The binder, a nanobody, covered a largely helical surface of a bacterial STAS domain-containing protein, where hydrophobic side chains lay beside a polar, arginine-bearing edge. All structures and binding outcomes described here were predicted by computation, not measured.

Target sequence: MGPVESNTEMSIEVRNGNLHVRLQGAFGIDTAMILTSHISRRYREGSNVFIHTSGVTTVSPQSREMFQTMLGVYNLPVKHIYLMGEKGFKICHDGGRVIVRNTSGSRKKCGNSCKNCR

Starting nanobody: QVQLQESGGGLVQAGGSLRLSCTTSGLTSGIDLLSWFRQAPGEEREFVGAIKTGDGRLDYADSVKGRFTISRDNAKNTFYLQMNSLKTEDTAVYYCAALLLLSRRGLAYYVYWGQGTQVTVSS

The predicted pose of the binder on its target:
């Protein structure tokens, strides 16, 4: 099998000392592996990571488990990693947080910490 | 541009052992992670274990800890999955994968997959 050219595009930048990743396209196993490696390379201790999911079209169940696994493989600080937007609920890792805009259906049910977005 | 070739699969009785090999070729200096996955019929692809190339750190799925071991032979550009105490639940196609850091504007990472090798554990 040749290289998997991702159908998922990522842009990554540092803003006010925090890492911002914007995802576009399907969130699959390769996405989870690439995303965690990107974060690991760029992450600075003590800062936060914001993964913006508004451009995510689909999330496979195995990619959620892969994201969780790869956070461990790269020893990333799960409590500092935030999923921005409603697709974040489909990706959310144990100990993670999902931040959504306040709407009638998704108001602050996770408060300012969404780690238990059961 | 990395090519991965698995070998060593086959039929083995439960309780037995098998060693899988994954030979890497091409631009291998950029590999950040080498990993094994498996997929049983009708199921999702599952993480088995990985080695980080920079520091040699090993990670394994809970289902295989203590039974499976990953190792490398850099002289042969090969990494291995030693599978001991095999169970019928270990029956799957096993894939090796390499996560590469490549220098490109905007996107620097790619995942390469091997073609897979069948492991069948009979009771």
């Amino acid at each position: 099998m040749g290289p998997v050219e991702s159908n998922t595009e990522m842009s990554i930048e540092v803003r006010n000392g925090n890492l911002h990743v914007r995802l576009q396209g399907a969130f699959g196993i390769d996405t989870a592996m690439i995303l965690t490696s990107h974060i690991s390379r760029r992450y600075r201790e003590g800062s936060n990571v914001f993964i913006h999911t508004s451009g995510v079209t689909t999330v496979s169940p195995q990619s959620r488990e892969m994201f969780q696994t790869m956070l461990g493989v790269y020893n990333l600080p799960v409590k500092h990693i935030y999923l921005m937007g409603e697709k974040g609920f489909k990706i959310c890792h144990d100990g993670g947080r999902v931040i959504v805009r306040n709407t009638s259906g998704s108001r602050k049910k996770c408060g300012n910490s969404c780690k238990n977005c059961r | 541009q990395v090519q991965l070739q698995e070998s060593g699969g086959g039929l083995v009785q439960a309780g037995g052992s098998l060693r899988l090999s994954c030979t890497t070729s091409g631009l291998t200096s950029g590999i950040d992670l080498l990993s094994w996955f498996r997929q049983a019929p009708g199921e999702e692809r599952e993480f088995v274990g990985a080695i980080k190339t920079g520091d040699g750190r090993l990670d394994y799925a809970d289902s295989v800890k203590g039974r499976f071991t990953i190792s490398r032979d850099n002289a042969k550009n090969t990494f291995y999955l030693q599978m001991n105490s095999l169970k019928t639940e270990d029956t799957a196609v096993y894939y090796c994968a390499a996560l590469l850091l490549l220098s490109r504007r905007g996107l620097a990472y790619y995942v390469y997959w091997g073609q897979g090798t069948q492991v069948t554990v009979s009771s």

Residues are numbered sequentially along each chain, not by an antibody scheme. Every mutation was in the binder, and each mutant was compared with the reference, the best design up to that point.

## Mutant 1

Leu33→Pro + Leu107→Phe replaced a CDR1 leucine resting on target Val73 and a CDR3 leucine with no consistent contact. As a result, predicted affinity fell sharply. The mutant could not be placed on the target with confidence. Proline may have distorted CDR1, but the two mutations were not separated.

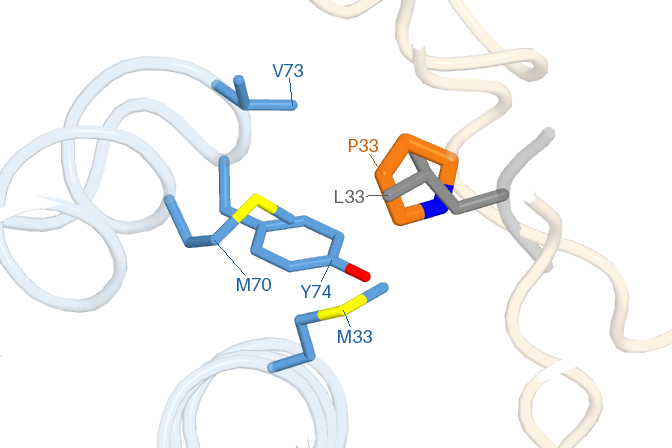
Leu33→Pro near target Met33, Met70, Val73 and Tyr74, with the old side chain gray, the new one orange and target residues blue. These views use one predicted model apiece and draw its polar contacts as dashes; some don't hold up in repeat predictions, and the text doesn't count them.

## Mutant 2

Leu107→Arg + Tyr112→Trp changed the same CDR3 leucine and a CDR3 tyrosine lying against target Pro3. The pair left the nanobody an about equally good binder in the prediction. Trp112 still met Pro3 and Arg107 found no regular partner, so the interface had changed little.

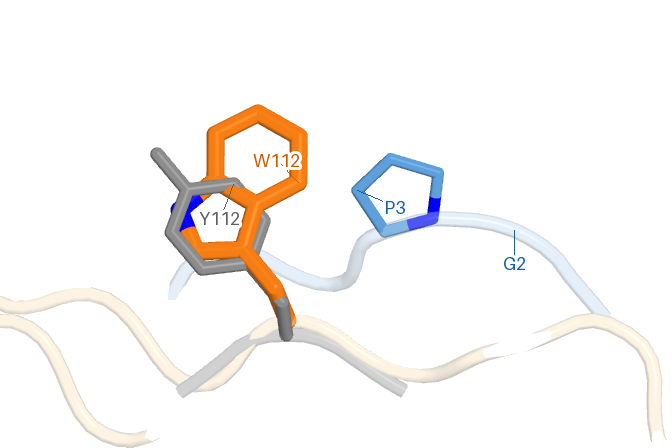
Tyr112→Trp beside target Gly2 and Pro3.

## Mutant 3

Leu99→Glu + Tyr109→Val altered two CDR3 residues that touched target Ile34, the tyrosine also reaching Ser37, His38 and Arg41. After these mutations, the binder was expected to bind more loosely. Glu99 met target Met33 and hydrogen-bonded to Tyr74, while Val109 no longer reached Arg41. Binder Lys52 lost target Tyr74, and binder Val111 lost Asp30. A charge among hydrophobic residues, the smaller side chain at 109, or both could have been responsible.

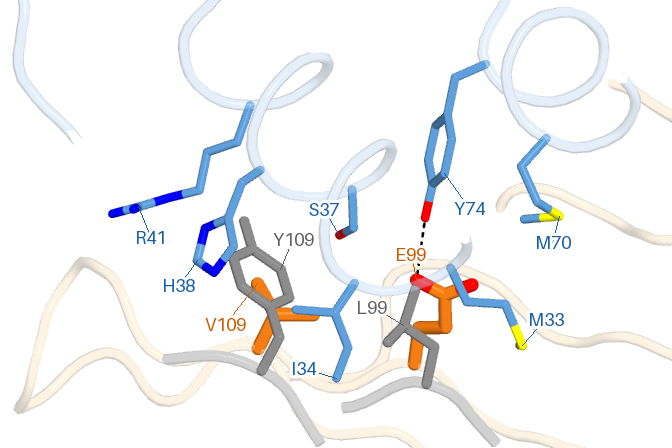
Tyr109→Val and Leu99→Glu with target Met33, Ile34, Ser37, His38, Arg41, Met70 and Tyr74.

## Mutant 4

Asp59→Tyr replaced a CDR2 aspartate lying against target Val73. It was a predicted improvement and became the reference. Tyr59 covered target Gly72 and Val73 and hydrogen-bonded to the Val73 backbone. Binder Phe37 gained target Ile29, although binder Arg57 lost its bond to the Gly72 backbone. An aromatic ring probably suited this nonpolar patch better than a carboxylate, which is costly to strip of water.

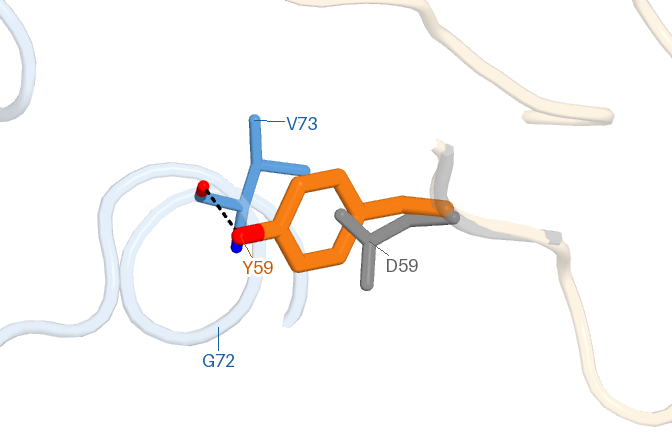
Asp59→Tyr beside target Gly72 and Val73.

## Mutant 5

Tyr59→Glu removed the ring that covered target Gly72 and Val73 and bonded to the backbone there. With it, the modelled binder appeared to hold the target less tightly, so Tyr59 stayed. Glu59 kept only the Val73 contact, and binder Phe37 lost target Ile29. Like aspartate, glutamate seemed a poor match for the patch.

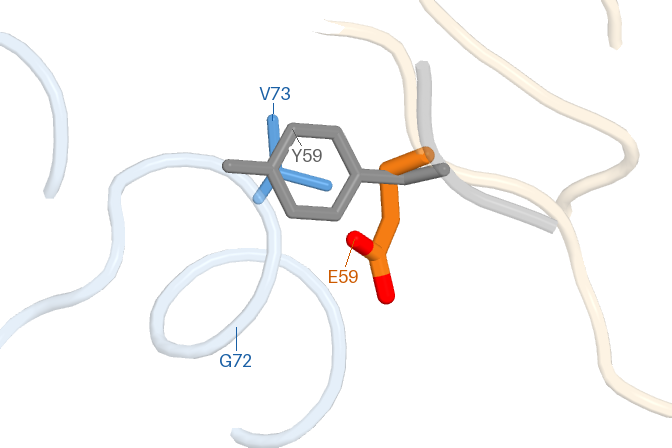
Tyr59→Glu beside target Gly72 and Val73.

## Mutant 6

Tyr59→Asp + Tyr109→Phe changed the tyrosine at target Gly72 and Val73 and the one along Ile34, Ser37 and His38. Computed affinity dropped steeply as a result. Asp59 touched only Val73, and Phe109 lost Ser37. Binder Phe37, Phe47 and Leu99 lost target Ile29, Met66 and Ile34, respectively, although binder Val111 gained a backbone hydrogen bond with Val4. Reversing the gain at 59 probably explained part of the drop, while the share of Phe109 was unresolved.

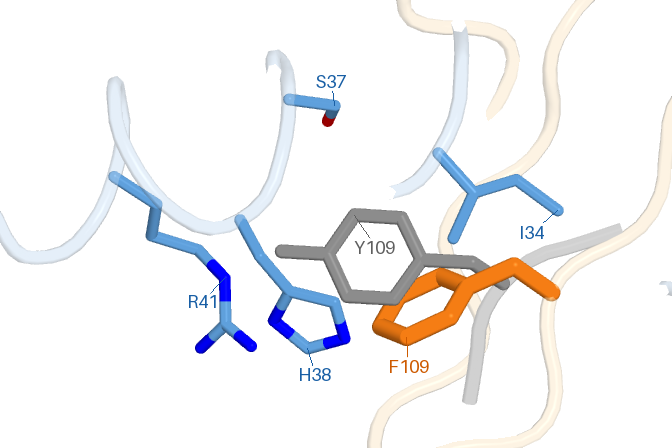
Tyr109→Phe with target Ile34, Ser37, His38 and Arg41.

## Mutant 7

Asp32→Glu + Tyr110→Ala replaced a CDR1 aspartate hydrogen-bonded to target Ser37 and Tyr74 and a CDR3 tyrosine that grazed Glu5. The pair left the nanobody a stronger predicted binder and became the reference.

Glu32 traded those bonds for a salt bridge with target Arg41, and Ala110 met Pro3. Binder Lys52 gained a hydrogen bond to the target's Val73 backbone, and binder Leu107 reached Arg42. Binder Leu99 and Leu101 lost their packing with Ile34 and Arg41, respectively, and binder Arg104 came near the like-charged Arg41. The longer acid or the removal of a bulky ring may have let the loops settle better, but neither was tested alone.

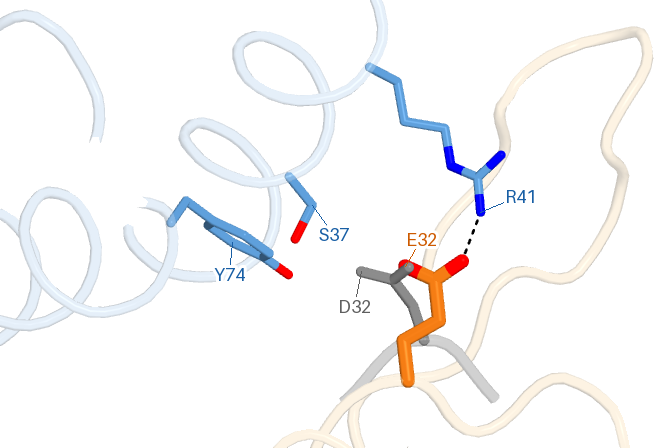
Asp32→Glu with target Ser37, Arg41 and Tyr74.

## Mutant 8

Glu32→Gln + Lys52→Ile removed the acid paired with target Arg41 and the CDR2 lysine that lay on Val73 and bonded to its backbone. Afterwards, the binder was predicted to bind far more loosely. Gln32 had no lasting contact, Ile52 only brushed Val73, and binder Arg104 moved away from Arg41. Isoleucine cannot donate a side-chain hydrogen bond, a plausible cost, but the salt bridge had disappeared at the same time.

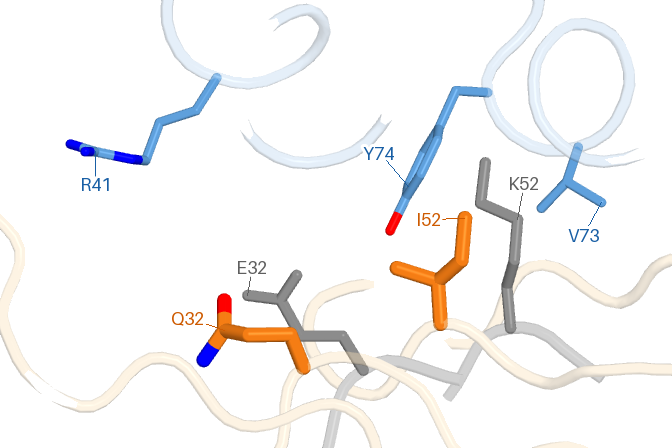
Lys52→Ile and Glu32→Gln with target Arg41, Val73 and Tyr74.

## Mutant 9

Leu107→Ala shortened a residue that now leaned on target Arg41 and Arg42 and hydrogen-bonded through its backbone to His38. It was predicted to make little difference and was not kept. Ala107 retained the backbone bond but lost both arginine contacts, suggesting that they contributed little.

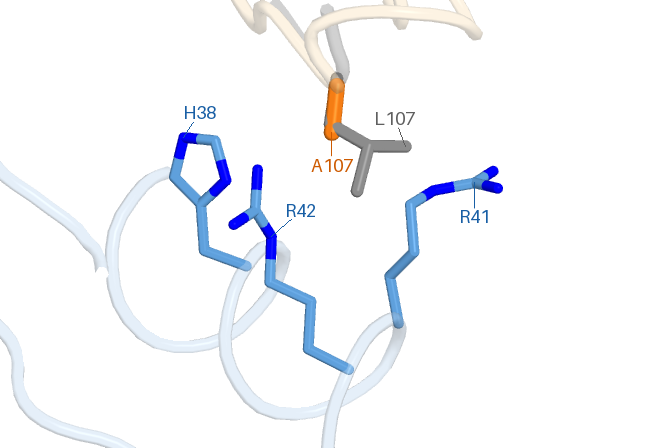
Leu107→Ala with target His38, Arg41 and Arg42.

## Mutant 10

Glu32→Ser + Tyr112→Arg replaced the partner of target Arg41 and the tyrosine on Pro3. With both mutations, the modelled binder appeared to bind about as tightly, and the reference stood. Neither new residue held a contact. Unless the effects cancelled, the salt bridge was dispensable, which pointed toward Lys52→Ile as the larger problem in mutant 8.

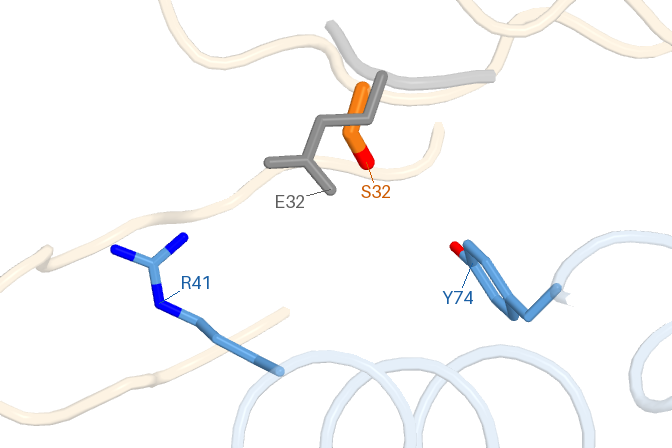
Glu32→Ser near target Arg41 and Tyr74.

## Mutant 11

Ser35→Leu + Leu101→Thr changed a CDR1 serine and a CDR3 leucine that only skimmed target Met33 and Arg41, respectively. Predicted affinity held roughly steady, and neither was retained. Leu35 settled against Met33, Thr101 touched and hydrogen-bonded to Arg41, and binder Leu33 gained target Val73. Binder Leu107 lost both target arginines, so contacts may have been redistributed without net benefit.

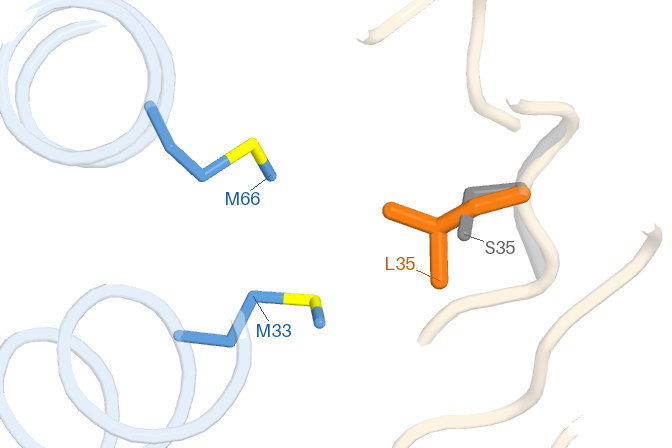
Ser35→Leu near target Met33 and Met66.

## Mutant 12

Gly106→Thr + Tyr109→Phe replaced a CDR3 glycine at the fringe of target Arg42 and the tyrosine along Ile34, Ser37 and His38, which by then also hydrogen-bonded to Arg41. The mutations left a stronger predicted binder, which became the reference.

Thr106 remained marginal, and Phe109 kept the three packing contacts without the hydrogen bond, so the contacts did not explain the gain. Threonine may have stiffened the loop, or phenylalanine may have been easier to bury. Unlike in mutant 6, Phe109 was accompanied by Tyr59, Glu32, Ala110 and Thr106, so its effect may have depended on context.

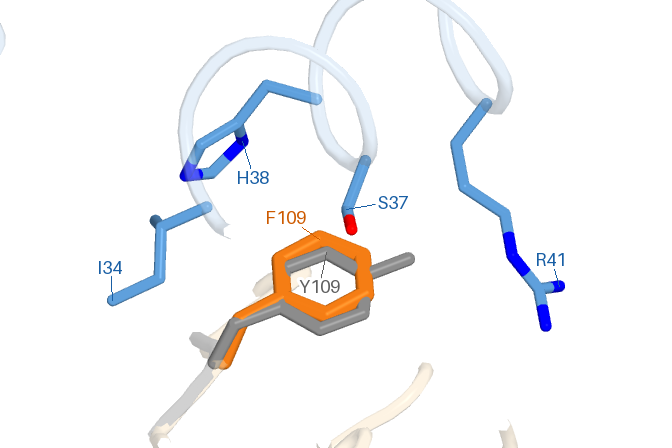
Tyr109→Phe with target Ile34, Ser37, His38 and Arg41.

## Mutant 13

Arg104→Tyr removed a positive CDR3 charge close to target Arg41. After the mutation, the binder was expected to bind much as before, and Arg104 stayed. Tyr104 made only glancing contact with Arg41. Any repulsion had probably been mild, perhaps screened by water.

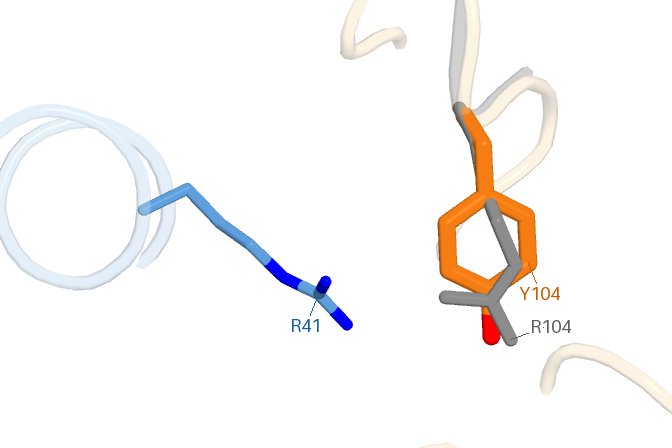
Arg104→Tyr near target Arg41.

## Mutant 14

Glu32→Val + Tyr112→Leu replaced the acid bridging to target Arg41 and a tyrosine that no longer had a regular contact. The pair was roughly neutral in the prediction and was not carried forward. Val32 brushed target Arg41 and Tyr74, and Leu112 stayed unengaged. This again suggested that the salt bridge was optional.

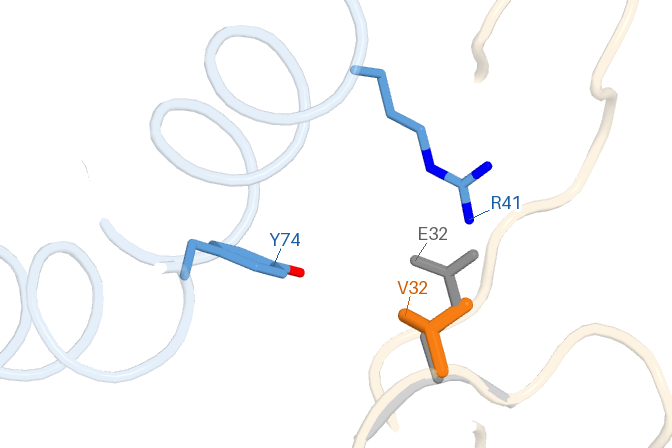
Glu32→Val near target Arg41 and Tyr74.

## Mutant 15

Arg104→Tyr + Leu107→His changed the arginine near target Arg41 and the leucine against Arg41 and Arg42. With these mutations, the modelled binder appeared to bind less tightly. Tyr104 again grazed Arg41, while His107 touched and hydrogen-bonded to both His38 and Arg42, the former through backbone. Binder Glu44 gained target Pro61, but binder Lys52 lost its bond to the Val73 backbone.

Because Arg104→Tyr alone had been neutral, His107 was implicated, at least in this pairing. Its new contacts may have shifted the binder at the expense of CDR2.

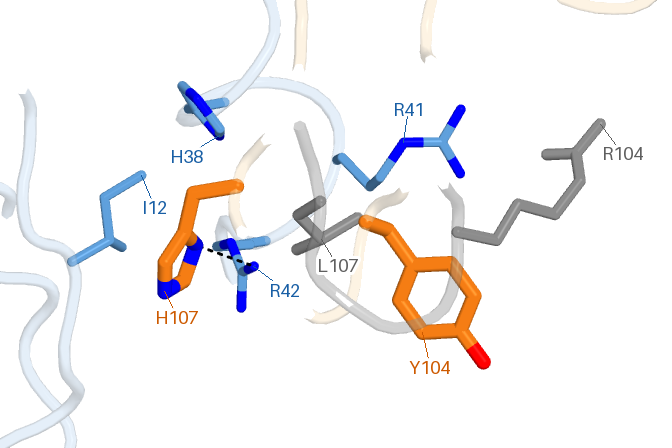
Leu107→His and Arg104→Tyr with target Ile12, His38, Arg41 and Arg42, the old binder superimposed on the new pose.

## The final design

Mutant 12 was the best overall, carrying Asp32→Glu + Asp59→Tyr + Gly106→Thr + Tyr109→Phe + Tyr110→Ala. It was predicted to bind far better than the starting nanobody, with a confidently modelled interface.

Final nanobody: QVQLQESGGGLVQAGGSLRLSCTTSGLTSGIELLSWFRQAPGEEREFVGAIKTGDGRLYYADSVKGRFTISRDNAKNTFYLQMNSLKTEDTAVYYCAALLLLSRRTLAFAVYWGQGTQVTVSS

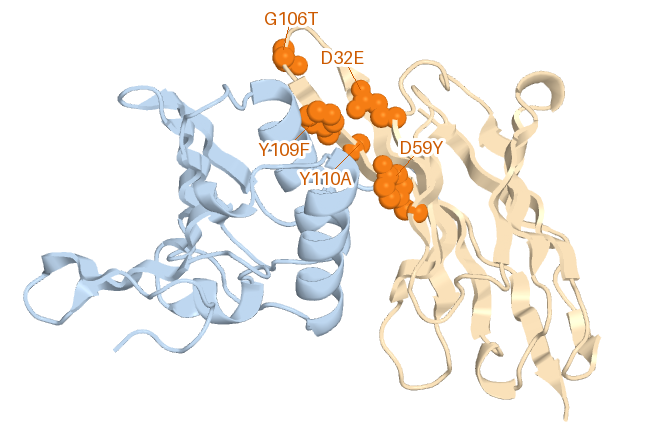
The final complex, with the target pale blue, the binder pale orange and side chains differing from the start as orange spheres.

## What the predictions favored

The predictions favored nonpolar coverage of the target's helices, supported by hydrogen bonds to the Val73 backbone. The clearest preference was for tyrosine over an acid at binder position 59. Lys52 bonded to the same target residue, and both mutants that lost this bond fared worse, although each carried two mutations.

Along target Ile34, Ser37 and His38, the best design placed an aromatic ring at binder position 109, with no apparent need for a hydroxyl. Binder Leu33, Leu99 and Val111 covered target Met70, Met33 and Ile34. Framework Phe37, Phe47 and Trp113 met target Val4, Ile29, Asp30, Met66 and Thr69, but were never varied.

Binder positions 32, 104 and 112 tolerated varied side chains, and extra contacts with the target's arginines did not reliably help. The predictions argued against acids at 59 and, less certainly because they came in pairs, against Pro33, Ile52, His107 and Glu99 with Val109.